# Nanobody substitutions against a Porphyromonadaceae protein

Our target is an immunoglobulin domain-containing protein from Porphyromonadaceae.

Target sequence: MKKKILLIMMLFITLSGNYKEEVKAASSLVFMETLSSTATSGPPEFSIPPKDITVKEGAVTTITTQITGTYPIKVAVYHDGEFINKAPWVTITTNQNIVAIVIKDTKVEHAGVYEIKALNDYGLTSATCKLTVTEN

Starting nanobody, numbered sequentially along the chain: QVQLVESGGGLVQPGGSLRLSCAASGSISSFFAVGWYRQAPGEQRESVASMYKAGVTDYADSVKGRFTISRDNAKNTVALQMNSLKPEDTAVYYCHALRVVDDDFPNYWGQGTQVTVSS

Folding the sequences together gives this model.
Amino acid sequence: MKKKILLIMMLFITLSGNYKEEVKAASSLVFMETLSSTATSGPPEFSIPPKDITVKEGAVTTITTQITGTYPIKVAVYHDGEFINKAPWVTITTNQNIVAIVIKDTKVEHAGVYEIKALNDYGLTSATCKLTVTEN
Amino acid sequence: QVQLVESGGGLVQPGGSLRLSCAASGSISSFFAVGWYRQAPGEQRESVASMYKAGVTDYADSVKGRFTISRDNAKNTVALQMNSLKPEDTAVYYCHALRVVDDDFPNYWGQGTQVTVSS
Repeated sequence: MKKKILLIMMLFITLSGNYKEEVKAASSLVFMETLSSTATSGPPEFSIPPKDITVKEGAVTTITTQITGTYPIKVAVYHDGEFINKAPWVTITTNQNIVAIVIKDTKVEHAGVYEIKALNDYGLTSATCKLTVTEN
Repeated sequence: QVQLVESGGGLVQPGGSLRLSCAASGSISSFFAVGWYRQAPGEQRESVASMYKAGVTDYADSVKGRFTISRDNAKNTVALQMNSLKPEDTAVYYCHALRVVDDDFPNYWGQGTQVTVSS
């Protein structure tokens, strides 16, 4: 049943010329099945930990990580021990299980250790990475 | 401001039992984690037992099977039942709580209670 429906959907999309919607629909289906088949429950875990990065002064810095666990997952970010989620020089976004830390205009004082803590009803975990800033 | 007050420490013989209790000034059901840490002289403070909001518990390997953490929401307390005590369990025991405040994860600590297991 599912295989026949999927084949009919793909054929219909191709014949109608909706290639963009076919790619979007297929991507959504794979994403939904991946979430279902790999549904993660329990404490937060870093499936892709943050990595050390070197950037030039004035460049954009982006630190990314991927966290699994039972939603909702709360995230706190620290720079050299100081909580920075609300700092004006950084933007922290969470889209599903991806966390991005963005510094649009990287300064030498932004160098140091970044710690990401993740918390849900089941546990707490953290990971760190180092930002190195080279002067222009 | 959250205040945590421990009780139940004391002197006990090896193989004995003690029950520690921690009373909180705020609702204990609002904490994301509650637990117990200990610190022996000259050592770093280490986690002993933790309970998270969903009731999941985590224990240090050295205390598994001997210590049990529990929570009483009606009494607003957290307890640590310590059985089969060993001299190595001698330490100051601290109640610990974790909240989420404005996206930060502040920790709260009690003043500590001494547990001494005499050989």

Every structure and binding outcome here is computed rather than measured.

## Step 1: p.Asp103Glu

Upon p.Asp103Glu, the complex is predicted to form more readily. In the binder's CDR3 loop, Asp103 makes a salt bridge with target Lys86. Glutamate instead rests against Lys86 and hydrogen-bonds to target Asn85, so its extra methylene may offer a more useful reach. This variant becomes the template, the best design so far, on which we build.

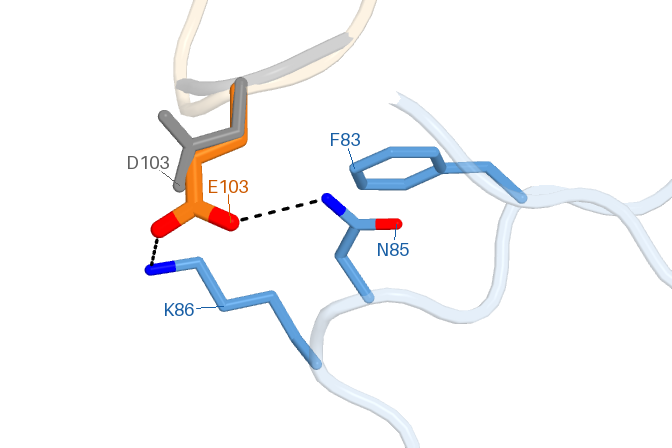
Here is p.Asp103Glu near target Phe83, Asn85 and Lys86, with the old side chain gray, the new one orange and the target blue. These views use one predicted model apiece and draw its polar contacts as dashes; some don't hold up in repeat predictions, and the text doesn't count them.

## Step 2: p.Ala54Pro/p.Phe105Val

Now p.Ala54Pro/p.Phe105Val: probably far looser than the template, by prediction. No reliable pose emerges. In the template, CDR2's Ala54 touches target Tyr122 and shares a backbone hydrogen bond with Asp121, which proline could disturb. CDR3's Phe105 covers target Lys74, Val75, Ala76, Lys117, Leu119 and Leu124, a lot of surface for valine to fill. Either change could be responsible, and we keep neither.

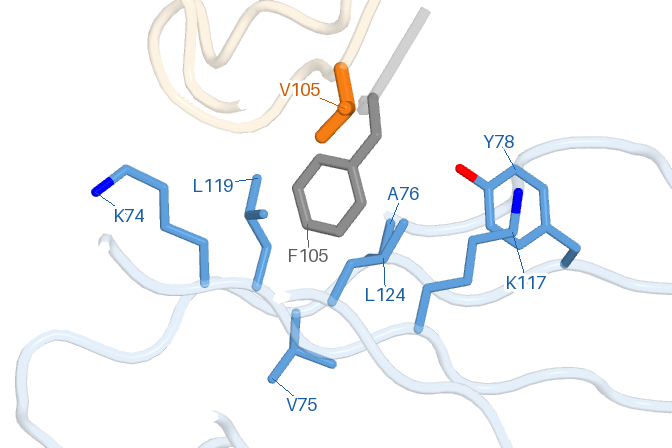
The p.Phe105Val substitution is overlaid on the template's pose, near target Lys74, Ala76, Lys117 and Leu119.

## Step 3: p.Asp102Pro

The substitution p.Asp102Pro may render the binder far less potent at binding than the template. The prediction cannot place it with confidence. In the template, CDR3's Asp102 forms a salt bridge with target Lys86. Proline removes the charge and constrains the backbone, and either effect might unsettle the loop. Asp102 stays.

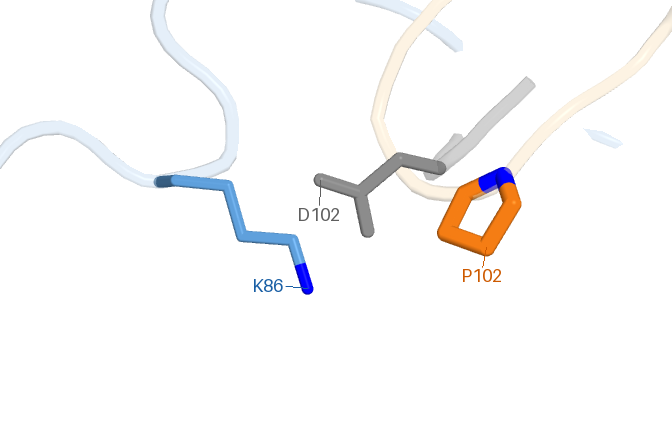
We see p.Asp102Pro on the template's pose, beside target Lys86.

## Step 4: p.Lys53Pro/p.Phe105Tyr

Consider p.Lys53Pro/p.Phe105Tyr, which is predicted to worsen binding greatly. Again we get no dependable pose. CDR2's Lys53 normally lies against target Asp121, with a hydrogen bond between their backbones, and proline may distort that fit. Tyrosine at binder position 105 adds a hydroxyl that the Phe105 site may not accommodate. We cannot separate these possibilities, and the template stands.

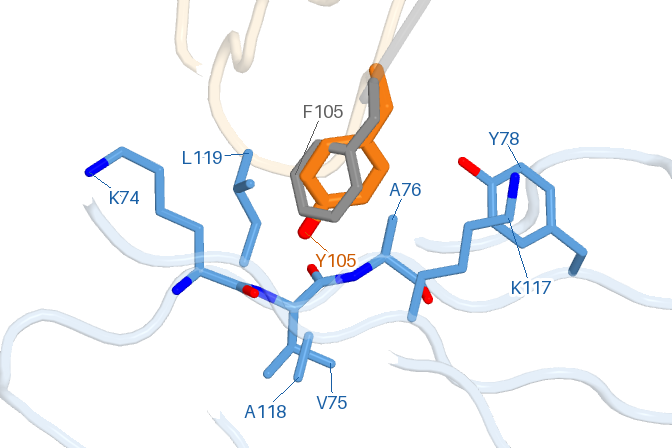
Here p.Phe105Tyr is superimposed on the template's pose, among target Lys74, Ala76, Tyr78, Lys117 and Leu119.

## Step 5: p.Phe32Tyr/p.Asp104Glu

With p.Phe32Tyr/p.Asp104Glu, the modelled complex forms about as readily as the template's. In CDR1, Tyr32 keeps phenylalanine's contacts with target Lys74 and Leu119 and adds Asn120. In CDR3, Glu104 preserves aspartate's hydrogen bond to target Tyr78 and its contact with Phe83, and also leans on Tyr78. But the salt bridge from binder Asp102 to Lys86 disappears. Gains and losses may cancel, and we leave the template alone.

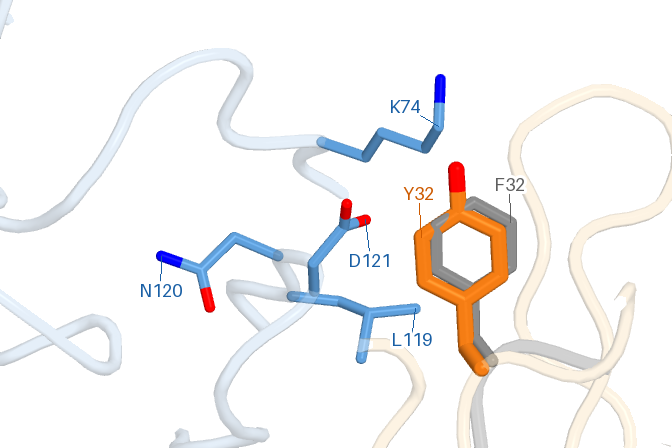
This view shows p.Phe32Tyr with target Lys74, Leu119, Asn120 and Asp121.

## Step 6: p.Thr57Ile

Next, p.Thr57Ile: in the model, probably indistinguishable from the template. Neither threonine nor isoleucine at this CDR2 position makes lasting contact with the target, so the added hydrophobic surface presumably has nothing to bind. We keep Thr57.

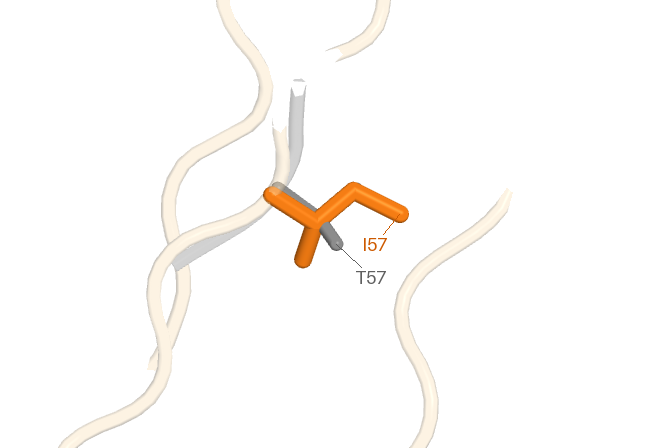
The p.Thr57Ile substitution is shown with no target residue near enough to draw.

## Step 7: p.Val100Tyr/p.Glu103Asn

The pair p.Val100Tyr/p.Glu103Asn may leave the binder far less potent than the template, according to the prediction. In CDR3, Tyr100 meets target Lys74 just as valine does. Asn103, shorter than glutamate and uncharged, loses the hydrogen bond to target Asn85 and only grazes that residue, Lys86 and their surroundings. That makes position 103 a plausible cause, though the bulky tyrosine could contribute. Both are dropped.

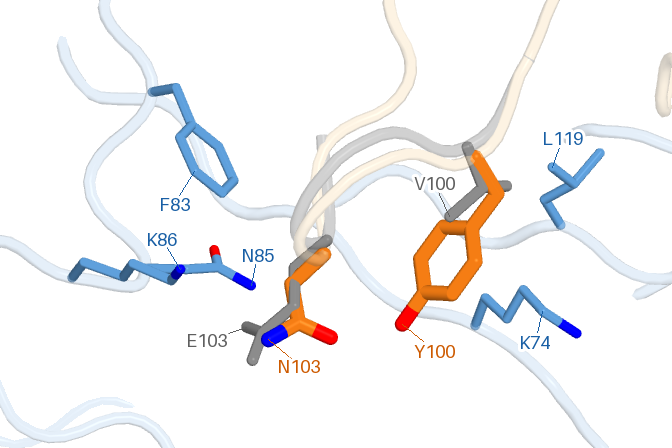
We see p.Val100Tyr/p.Glu103Asn alongside target Lys74, Phe83, Asn85, Lys86 and Leu119.

## Step 8: p.Phe32Tyr/p.Tyr52Met

Take p.Phe32Tyr/p.Tyr52Met, which tends to improve predicted binding. Binder Tyr32 again adds target Asn120 to its contacts with Lys74 and Leu119. In CDR2, Tyr52 lies against target Tyr122, Gly123 and Leu124, and methionine keeps the first two. A flexible side chain may settle against this turn more easily than a rigid ring, but the contacts alone do not explain the gain. Both substitutions enter the template.

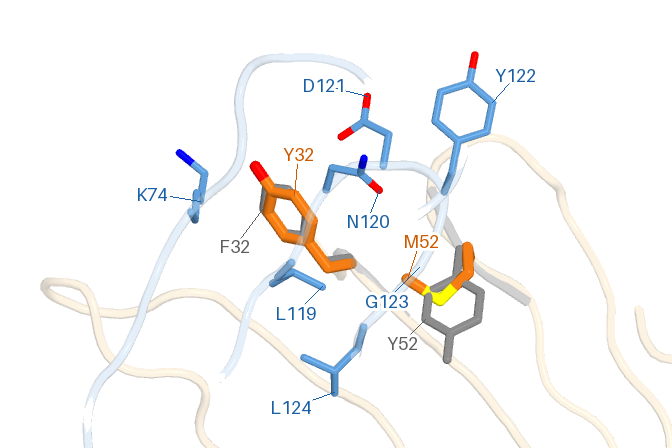
Here is p.Phe32Tyr/p.Tyr52Met with target Lys74 and the stretch from Leu119 to Leu124.

## Step 9: p.Lys53Arg/p.Pro106Ile

Upon p.Lys53Arg/p.Pro106Ile, the complex is expected to form more readily. Binder Arg53 retains lysine's packing and backbone hydrogen bond with target Asp121 and adds a salt bridge, a pairing well suited to its guanidinium group.

CDR3 position 106 has no steady target contact before or after. Yet its neighbor Phe105 gains a backbone hydrogen bond to target Tyr78, while binder Val100 leaves Lys74. Perhaps removing proline lets the loop resettle. We cannot divide the credit, and we carry both substitutions forward.

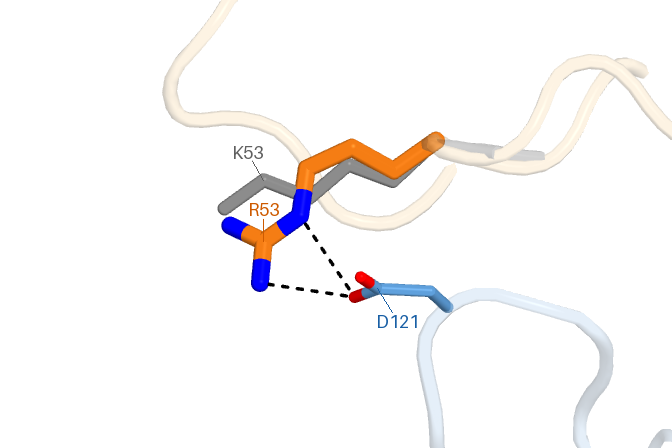
The p.Lys53Arg substitution appears beside target Asp121.

## Step 10: p.Asp102Pro/p.Asp104Tyr

On to p.Asp102Pro/p.Asp104Tyr: probably much looser than the template, as computed. There is no trustworthy pose. We remove two of the binder's carboxylates, one paired with target Lys86 and the other hydrogen-bonded to Tyr78. Since p.Asp102Pro had a similar effect alone in step 3, it may be enough here, and we learn little about Tyr104. Neither is kept.

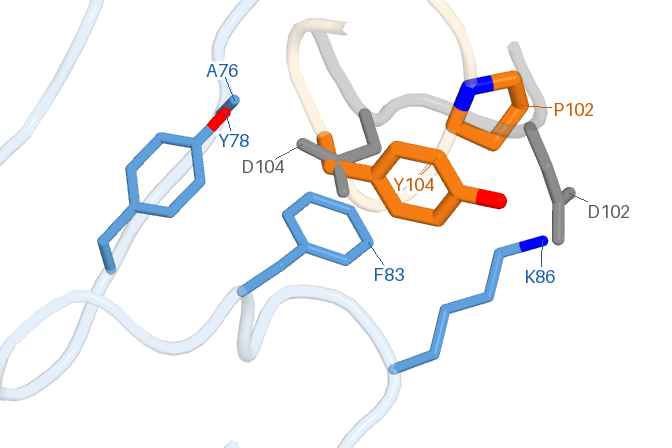
Here p.Asp102Pro/p.Asp104Tyr is laid onto the template's pose, near target Ala76, Tyr78, Phe83 and Lys86.

## Step 11: p.Asp104Ile

In the model, p.Asp104Ile may make the binder less potent than the template. Isoleucine still touches target Phe83, but its side chain cannot hydrogen-bond to Tyr78. The neighbors suffer too: binder Glu103 comes away from Lys86, and Phe105 loses its backbone bond to Tyr78. The aspartate seems to help hold this stretch of CDR3 in place, and it stays.

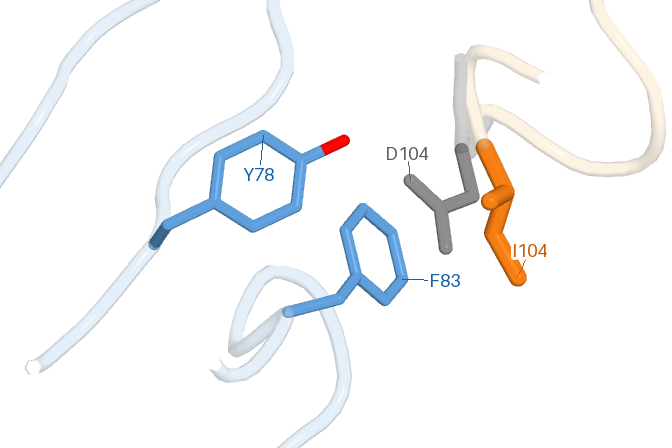
This close-up shows p.Asp104Ile with target Tyr78 and Phe83.

## Step 12: p.Ala54Ile/p.Asp102Tyr

Consider p.Ala54Ile/p.Asp102Tyr, which is expected to weaken binding sharply. The model offers no convincing pose. Binder Ala54 sits close against target Asp121 and Tyr122, where a branched side chain may not fit. Tyrosine at binder position 102 gives up the salt bridge to Lys86, as proline does. Either could account for the drop, and the template is unchanged.

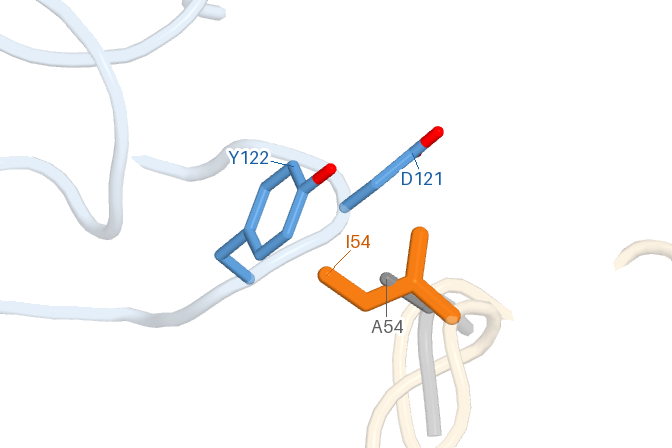
We see p.Ala54Ile overlaid on the template's pose, next to target Asp121 and Tyr122.

## Step 13: p.Asp104Val

With p.Asp104Val, the predicted complex forms less readily. The pattern matches isoleucine's. Contact with target Phe83 survives, but both hydrogen bonds to Tyr78 go, as does binder Glu103's contact with Lys86. Shrinking the hydrophobic side chain is no remedy, whereas glutamate was tolerated in step 5. That suggests the carboxylate matters, though branching near the backbone might also hurt. We retain Asp104.

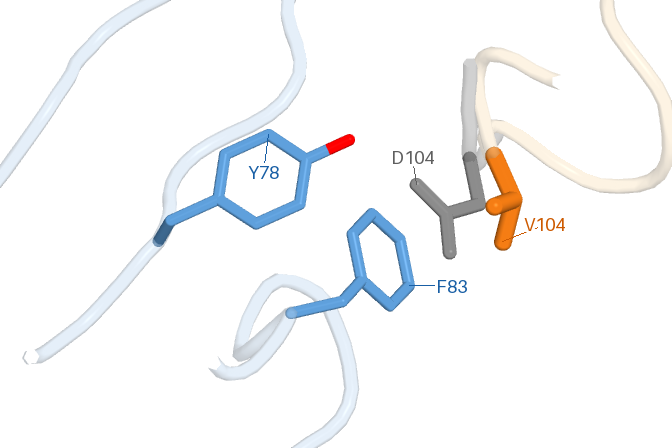
The p.Asp104Val substitution is drawn with target Tyr78 and Phe83.

## Step 14: p.Tyr32Phe

Now p.Tyr32Phe: probably indistinguishable from the template in predicted binding. Phenylalanine here touches target Lys74, Leu119 and Asn120, just as tyrosine does. So the hydroxyl appears dispensable, which points to Met52 as the likelier source of the gain in step 8. With nothing to choose between the rings, Tyr32 remains.

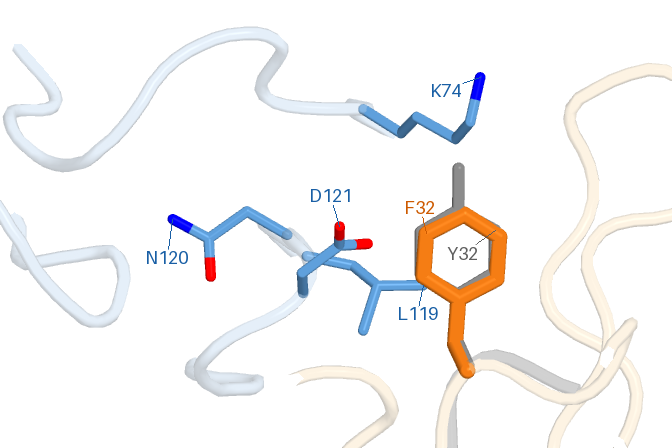
Here is p.Tyr32Phe beside target Lys74, Leu119, Asn120 and Asp121.

## Step 15: p.Tyr32His/p.Phe105Ile

The pair p.Tyr32His/p.Phe105Ile may render the binder far less potent than the template, the model suggests. The binder adopts a different pose. His32 merely brushes target Leu119. Ile105 touches target Ala76 and Phe83, giving up most of phenylalanine's footprint and the backbone bond to Tyr78. Both original rings rest on Lys74 and Leu119, so replacing them together may loosen a shared anchor, though we cannot apportion the effect. Neither substitution is kept.

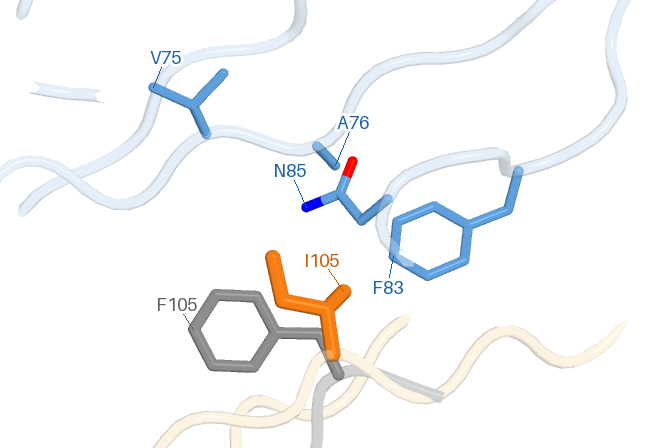
This view shows p.Phe105Ile with the template laid onto the variant's pose, near target Val75, Ala76, Phe83 and Asn85.

## What this target wants from a binder

Our best design comes from step 9 and carries p.Phe32Tyr/p.Tyr52Met/p.Lys53Arg/p.Asp103Glu/p.Pro106Ile. It is predicted to bind far better than the starting nanobody, with a confidently modelled interface.

Final sequence: QVQLVESGGGLVQPGGSLRLSCAASGSISSFYAVGWYRQAPGEQRESVASMMRAGVTDYADSVKGRFTISRDNAKNTVALQMNSLKPEDTAVYYCHALRVVDEDFINYWGQGTQVTVSS

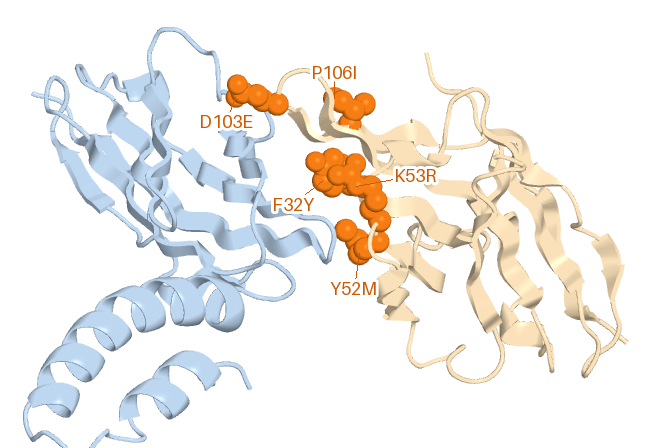
The whole final complex is shown with the target pale blue, the binder pale orange and the side chains that differ from the start as orange spheres.

The predictions favor three things. First, cover the target's strands around Lys74 and Leu119 with hydrophobic side chains: the binder's Phe105, Leu98, and either tyrosine or phenylalanine at 32. Every variant replacing Phe105 fares far worse, although each also carries a second substitution.

Second, fit CDR2 closely to the target's turn from Asp121 to Gly123. The favored combination is flexible Met52, positively charged Arg53, small Ala54 and Val56 against Tyr122, with the backbones of 53 and 54 bonded to Asp121.

Third, keep CDR3's acidic run: Asp102 for target Lys86, the longer Glu103 for Asn85, and a carboxylate at 104 for Tyr78. Ile106 accompanies a predicted gain without steadily touching the target.

As for what to avoid, the predictions weigh most directly against proline at binder position 102 and isoleucine or valine at 104. From paired substitutions, they also counsel caution with proline at 53 or 54, added bulk at 54 or 100, histidine at 32, and any loss of charge at 102 or 103.